# Fitting a minibinder to the GOLD domain of Patellin-2

How does a small protein grip a surface that mixes β-strand backbone, nonpolar side chains and charged groups? Covering nonpolar surface is generally favorable, but every polar group taken out of water needs a new partner. This is the problem posed by our site on the GOLD domain of Patellin-2, from Arabidopsis thaliana.

Target sequence: EDGVTEAVVKSTSKYTIDLPATEGSTLSWELRVLGADVSYGAQFEPSNEASYTVIVSKNRKVGLTDEPVITDSFKASEAGKVVITIDNQTFKKKKVLYRSKT

Starting binder, 74 residues: SERLRRLWEEFRRLLRENPDGFRDDDLRERFQSLVRAALEHPDREIPGRDGGPNYSLEEALERVLERILAEARQ

Backbone model:
């Protein structure tokens, strides 16, 4: 069992990955975009509407010429989810491969 | 920051004089959430509204404390 999830990011489209987290847990993830040339960002969205979203990683261009493996982690102070955004503003579809661990 | 420290000291005084502190449950939840987030992630930011600039958890704490104290003075 490899635990890797595969998804297509259509041309001129965004794809989001929701990674649920319980209070006090640490989420880690790694991902790679086949086809490269996408933007990557991540933020933590608490389940409680009164709570504040926290930036995990600011949106940035990744993989301009290669297909790097992106790794990151976040310790959730309250229940919620990490929301990862892969933004493909190119005219070619891309494939994202990712896995997560708590 | 010096401003956050002064606000924090006033907040502690408010709680000492009035242990039931806040009347606004929403404001209390926001404060508690910010404190927990700031303890775990002191250097992280909150996304700005409507494409505006991000702001620090410290700035968010200052704003919430100012509001708590302003309501207490009424």
């Amino acid at each position: 069992e490899d635990g890797v999830t595969e998804a297509v990011v259509k041309s001129t489209s965004k794809y989001t990955i929701d990674l649920p987290a319980t209070e006090g847990s640490t989420l880690s993830w790694e991902l790679r975009v086949l086809g490269a040339d996408v933007s990557y960002g991540a933020q933590f969205e608490p389940s409680n509407e009164a709570s504040y979203t926290v930036i995990v990683s600011k949106n940035r261009k990744v993989g301009l010429t290669d297909e790097p493996v992106i790794t990151d982690s976040f310790k959730a102070s309250e229940a919620g989810k990490v929301v990862i955004t892969i933004d493909n503003q190119t005219f070619k579809k891309k494939k994202v491969l990712y896995r997560s661990k708590t | 920051s010096e401003r956050l420290r002064r606000l924090w000291e006033e907040f502690r005084r408010l709680l000492r004089e009035n242990p039931d502190g806040f009347r606004d449950d929403d404001l209390r939840e926001r404060f508690q959430s910010l404190v927990r987030a700031a303890l775990e992630h002191p250097d992280r930011e909150i996304p700005g509204r409507d494409g505006g600039p991000n702001y620090s958890l410290e700035e968010a704490l200052e704003r919430v404390l100012e509001r708590i104290l302003a309501e207490a003075r009424q």

All structures and binding outcomes here are predicted, and none is measured. Each step alters the best design so far, called the template. Residues belong to the binder unless marked as the target's.

## 1. Glu40→Gly

Glu40, in helix 2, lies against target Lys75 and forms a salt bridge with it. What happens without its side chain?

The design ranks worse. Gly40 only grazes target Ser77, and losing the contact with target Lys75 is a likely cost. Glycine may also loosen the helix.

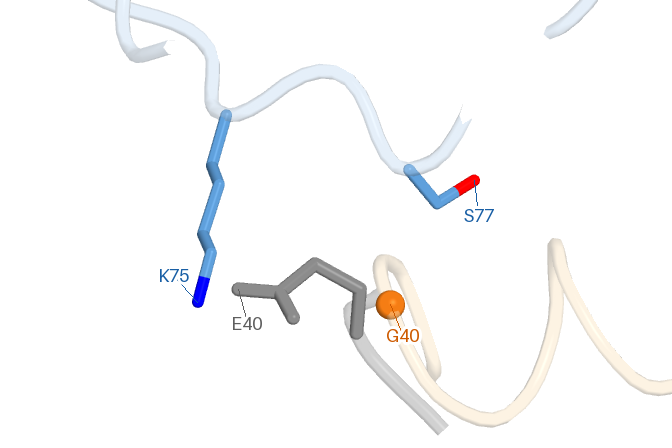
Glu40→Gly beside target Lys75 and Ser77, with the old side chain gray, the new residue orange and target residues blue. Here and below, any dashes link polar atoms that lie close in one sampled model; a bond that most other predictions lack is treated as absent in the text.

## 2. Asp26→Val, Glu40→Tyr, Pro47→Gln

Asp26 brushes target Ala50, Glu40 pairs with target Lys75, and Pro47, in the binder's strand, rests on target Thr53 and Ile55. What does replacing all three do?

Computed binding holds about level, so the template stays. Tyr40 covers target Lys75, Ala76 and Ser77, while Gln47 hydrogen-bonds to target Gln43 and pairs backbones with target Thr53. These gains may offset the lost salt bridge.

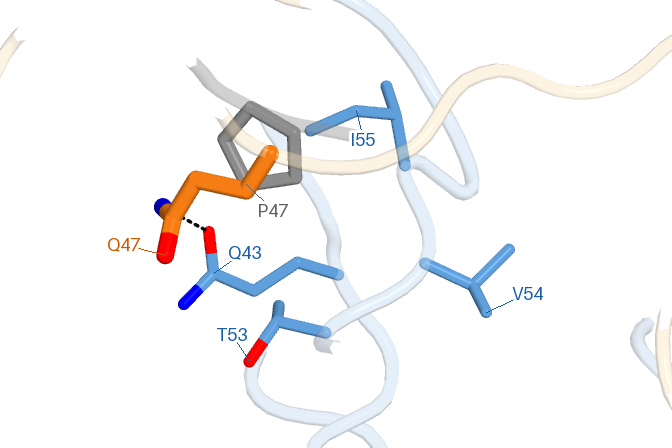
Pro47→Gln with target Gln43, Thr53, Val54 and Ile55.

## 3. Asp43→Glu

Loop residue Asp43 has no lasting contact with the target. Does an extra methylene matter here?

It is predicted to impair binding. Glu43 makes no lasting contact either, and the interface offers no clear explanation.

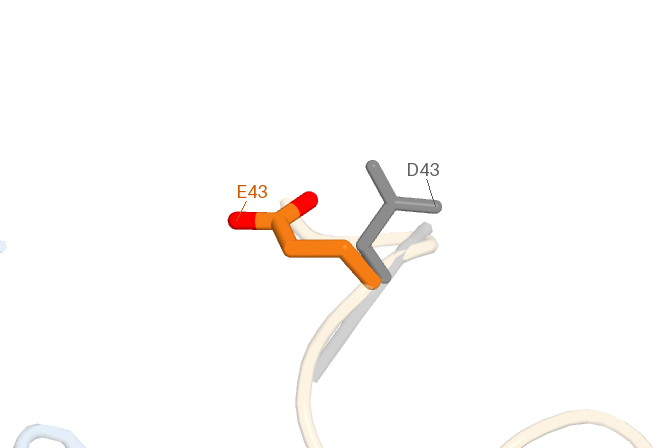
Asp43→Glu, with no target residue near enough to draw.

## 4. Glu29→Trp, Leu34→Ile, His41→Tyr

In helix 2, Glu29 skims target Asn48 and Ala50, and Leu34 leans on target Tyr52. Loop residue His41 contacts target Phe74 and Lys75, bonding to the latter's backbone. How do two larger rings and a β-branched side chain fare?

Computed binding goes down. Trp29 gains hydrogen bonds to target Asn48 and Ser51, and Tyr41 to target Ser77, but Ser33 loses its bond to target Ser51 and Glu40 its packing against target Lys75. The rings may displace their neighbors, though no single replacement can be blamed.

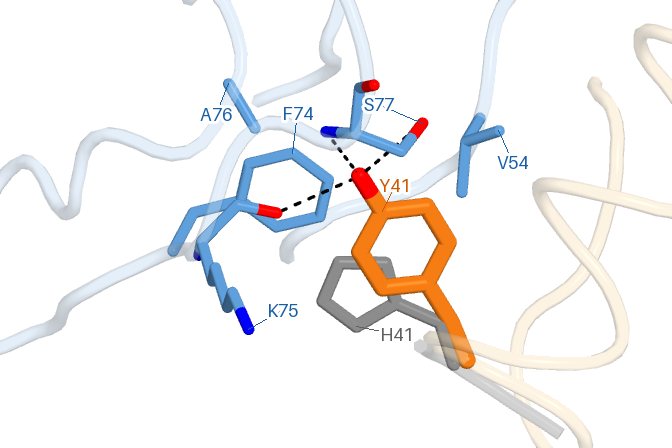
His41→Tyr with target Phe74, Lys75 and Ser77.

## 5. Leu34→Pro, Glu45→Ile, Pro47→Phe

Leu34 touches target Tyr52, and Pro47 target Thr53 and Ile55. Strand residue Glu45 pairs backbones with target Ile55 and forms a salt bridge with target Lys58. What do these nonpolar replacements bring?

The design ranks far worse, and the binder cannot be placed reliably. Proline probably disrupts helix 2, and isoleucine cannot keep the salt bridge, but we cannot separate their effects.

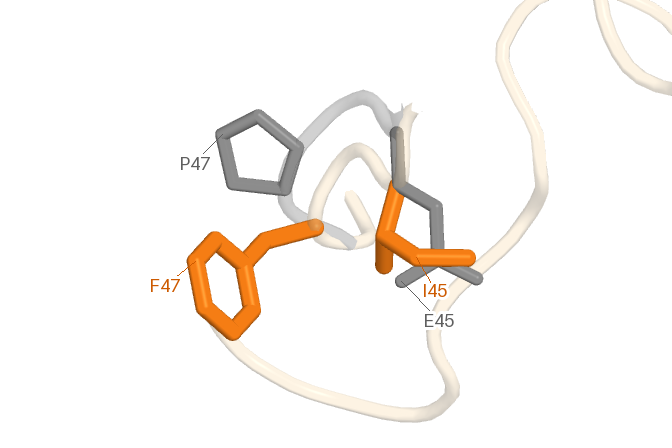
Glu45→Ile and Pro47→Phe, with the old binder laid onto the new pose and no target residue drawn.

## 6. Asp26→Val, Pro47→Arg, Gly48→Ala

Asp26 grazes target Ala50, Pro47 sits on target Thr53 and Ile55, and loop residue Gly48 has no stable target partner. What follows when they change together?

Computed binding goes up, and all three enter the template. Arg47 bonds to target Gln43 and, having the amide hydrogen that proline lacks, can pair backbones with target Thr53. Arg49 now reaches the backbone of target Glu49. Gln47 bonds to the same partners in step 2 without a net gain, so the arginine side chain, Ala48 or keeping Glu40 may also matter.

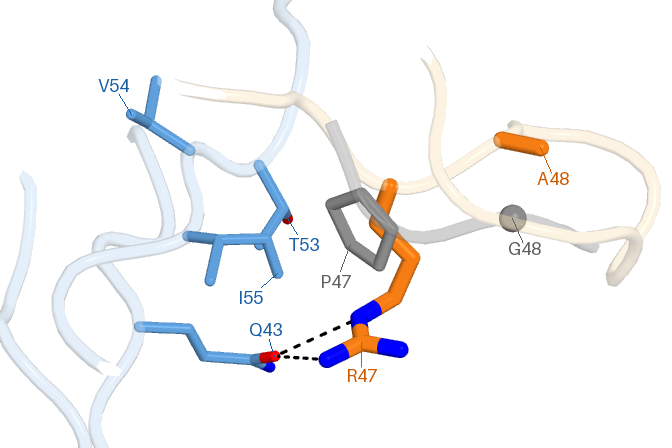
Pro47→Arg and Gly48→Ala with target Gln43, Thr53, Val54 and Ile55.

## 7. His41→Asn

His41 lies against target Phe74 and Lys75 and bonds to the lysine's backbone. Is its ring needed?

The ranking hardly moves, and the template keeps histidine. Asn41 preserves both that bond and the contact with target Phe74, which may be enough.

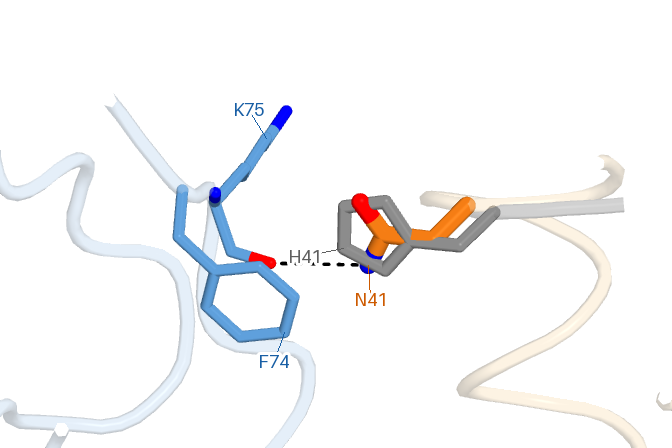
His41→Asn with target Phe74 and Lys75.

## 8. Ile46→Val

Strand residue Ile46 presses on target Tyr52 and Val54. What is the effect of one carbon fewer?

The design is predicted to bind better and becomes the template. Val46 keeps both partners and adds target Thr53, while Val64 in helix 3 reaches target Tyr52. The smaller side chain plausibly lets the surfaces settle closer.

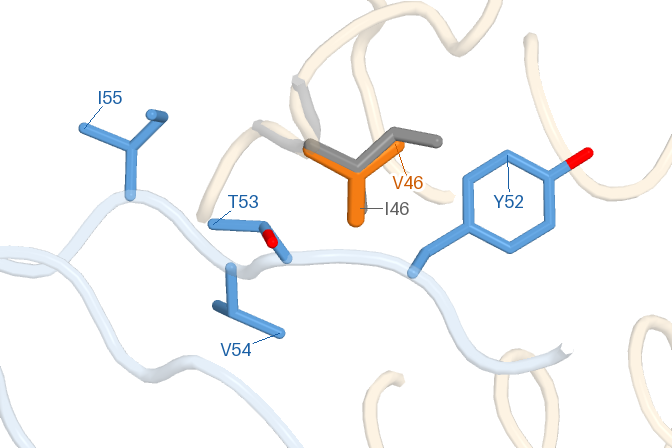
Ile46→Val with target Tyr52, Thr53, Val54 and Ile55.

## 9. Leu34→Trp, Glu45→Trp, Arg49→Phe

Leu34 and loop residue Arg49 both touch target Tyr52, and Arg49 bonds to the backbone of target Glu49, Ala50 and Ser51. Glu45 holds target Ile55 and Lys58. What if all three become aromatic?

Computed binding falls steeply, leaving no trustworthy pose. Crowding and lost polar bonds are both possible causes.

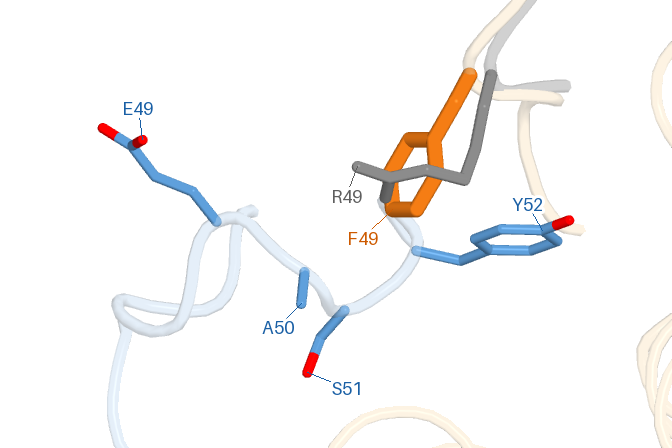
Arg49→Phe with target Glu49, Ala50, Ser51 and Tyr52.

## 10. His41→Leu, Asn54→Phe, Val64→Leu

His41 engages target Phe74 and Lys75, loop residue Asn54 meets target Ile55, and Val64 meets target Tyr52. Does more nonpolar bulk suit them?

This combination ranks far worse. Phe54 still touches target Ile55, but Leu41 loses the backbone bond to target Lys75, Glu40 loses its salt bridge, and Leu64 leaves target Tyr52. Any of these losses could contribute.

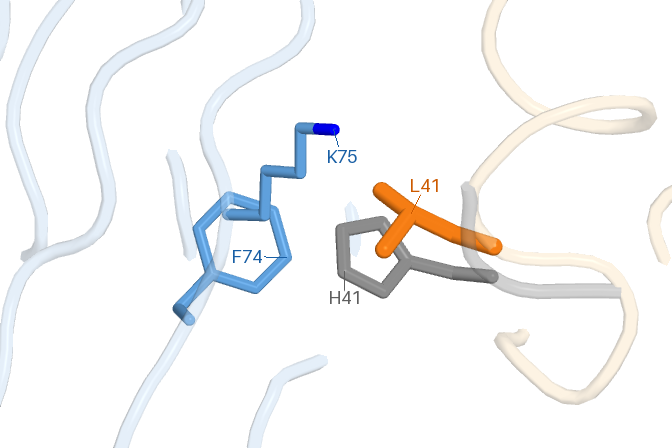
His41→Leu with target Phe74 and Lys75.

## 11. Val26→Met

Val26, in helix 2, scarcely reaches target Ala50. Would a longer side chain make a difference?

Predicted binding is essentially unchanged, so valine stays. Met26 does settle against target Ala50, but that contact seems to be worth little.

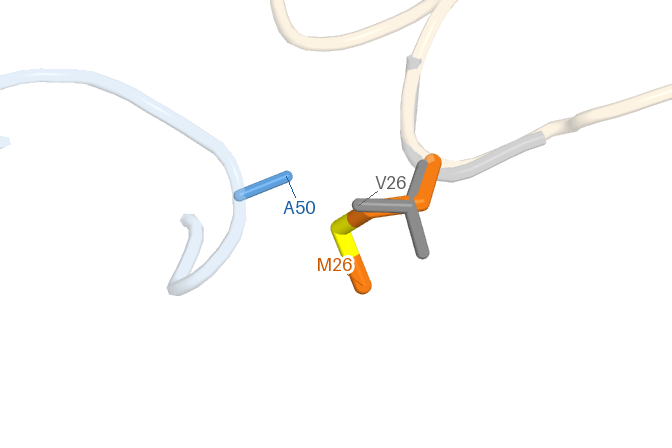
Val26→Met with target Ala50.

## 12. Arg30→Gln, Glu40→Ile, Asn54→Arg

Arg30, in helix 2, lies across target Ala50 and Tyr52, Glu40 pairs with target Lys75, and Asn54 touches target Ile55. What comes of removing two charges and adding another?

The design ranks better, and all three replacements carry forward. Gln30 adds a bond to the backbone of target Ala50, and Ile40 rests against target Lys75 and Ser77. Arg54 contacts target Ile55 and, despite their like charges, target Lys58. Credit cannot be divided, but packing apparently can stand in for the salt bridge at position 40.

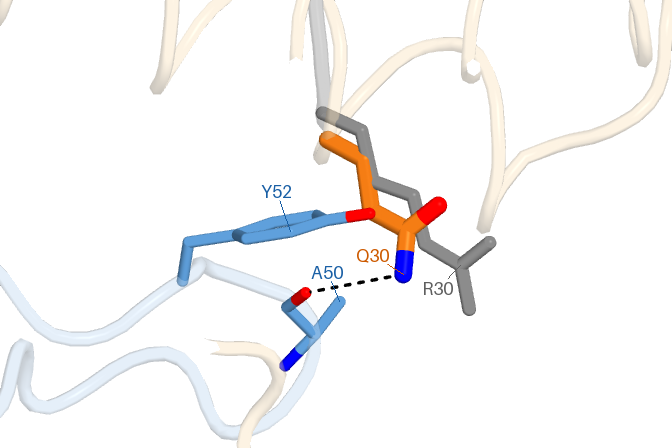
Arg30→Gln with target Ala50 and Tyr52.

## 13. Leu34→Ile, Arg49→Tyr, Arg54→Asp

Leu34 touches target Tyr52, Arg49 now bonds to the backbone of target Pro46 and Asn48, and Arg54 sits beside target Lys58. How does this trio, with its charge reversal, perform?

It is predicted to bind worse. Ile34 keeps its partner, Asp54 forms no salt bridge, and Tyr49 merely skims the target loop. Losing Arg49's hydrogen bonds is a plausible cause.

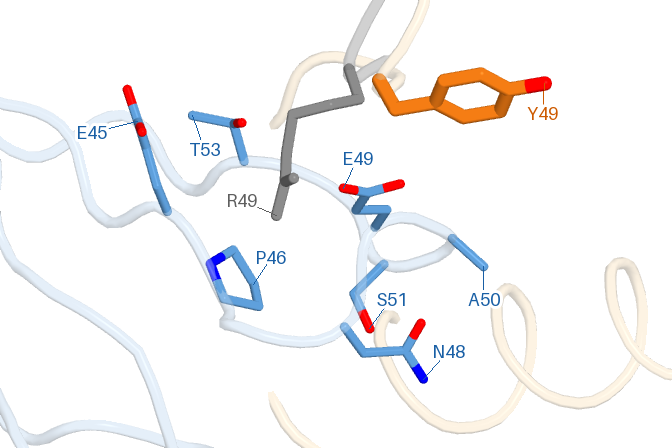
Arg49→Tyr with target Pro46, Asn48, Glu49, Ala50 and Ser51.

## 14. Glu29→His, Arg49→Tyr, Val64→Tyr

Glu29 bonds to target Asn48, Arg49 to the backbone of target Pro46 and Asn48, and Val64 rests on target Tyr52. What does a ring at each position do?

Computed binding drops. His29 keeps its bond, but Tyr49 has no lasting target contact and Tyr64 only brushes target Tyr52. Suspicion again falls on position 49, though it is not changed alone.

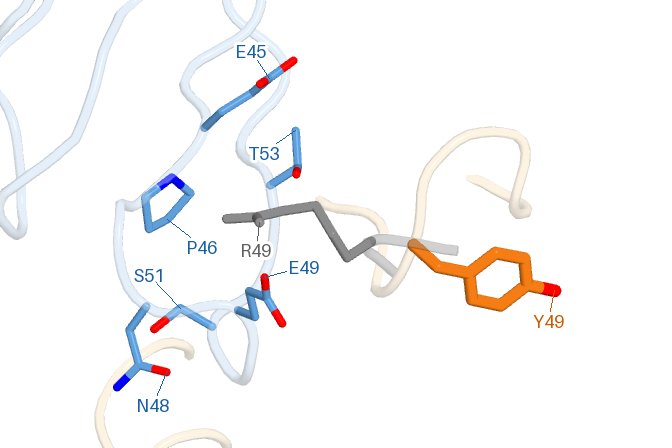
Arg49→Tyr with target Pro46, Asn48, Glu49 and Thr53.

## 15. Phe11→Tyr, Gln30→Glu, Arg44→Leu

Phe11, in helix 1, has no regular target contact. Gln30 bonds to the backbone of target Ala50, and loop residue Arg44 to that of target Val56. How much do these bonds count?

The design ranks about the same, and the template stands. Both bonds disappear, yet Glu30 still covers target Ala50 and Tyr52, and Leu44 keeps arginine's contacts with target Val54 and Phe74. Packing may be the main job at both positions.

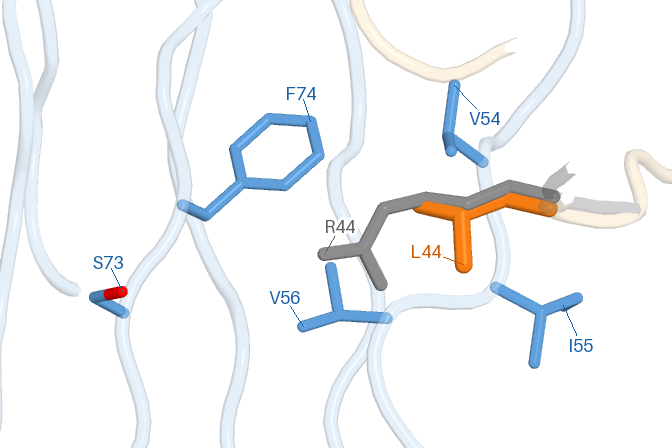
Arg44→Leu with target Val54, Val56 and Phe74.

## 16. Gln30→Ile

Gln30 combines its bond to target Ala50 with packing against that residue and target Tyr52. What happens with a pure hydrocarbon side chain?

It is predicted to improve binding slightly, and is kept. Ile30 retains both packing partners without the bond, perhaps because a nonpolar side chain is cheaper to bury.

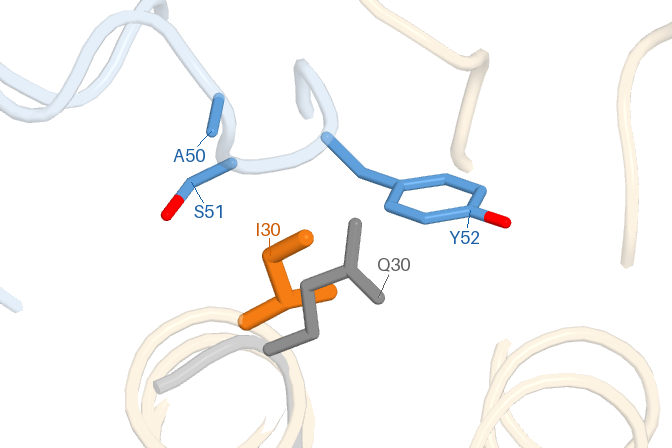
Gln30→Ile with target Ala50, Ser51 and Tyr52.

## What does this target want?

The best design, from step 16, ranks far better than the start and has a confidently predicted interface. It carries Asp26→Val, Arg30→Ile, Glu40→Ile, Ile46→Val, Pro47→Arg, Gly48→Ala and Asn54→Arg.

Final sequence: SERLRRLWEEFRRLLRENPDGFRDDVLREIFQSLVRAALIHPDREVRARDGGPRYSLEEALERVLERILAEARQ

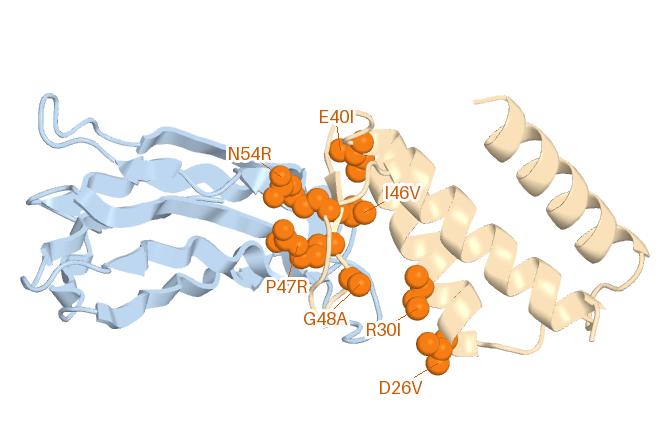
The final complex, with the target pale blue, the binder pale orange and side chains that differ from the start as orange spheres.

The predictions favor a binder strand whose positions 45 and 47 pair with the backbone of target Ile55 and Thr53, with Glu45 meeting target Lys58. Around target Tyr52 they favor modestly sized nonpolar side chains: Ile30, Leu34, Val46, Ala48, Ala60 and Val64, of which only Ile30 and Val46 are supported by single replacements.

Near target Phe74 and Lys75, they favor a side chain that packs at position 40, a compact hydrogen-bonding one such as histidine or asparagine at 41, and aliphatic length at 44. Arg49 appears to suit the backbone of the target loop.

They disfavor glycine at 40 and, for unclear reasons, glutamate at 43. On the weaker evidence of combined replacements, they also argue against aromatics at 49, larger side chains at 64, and replacing Leu34 or Glu45.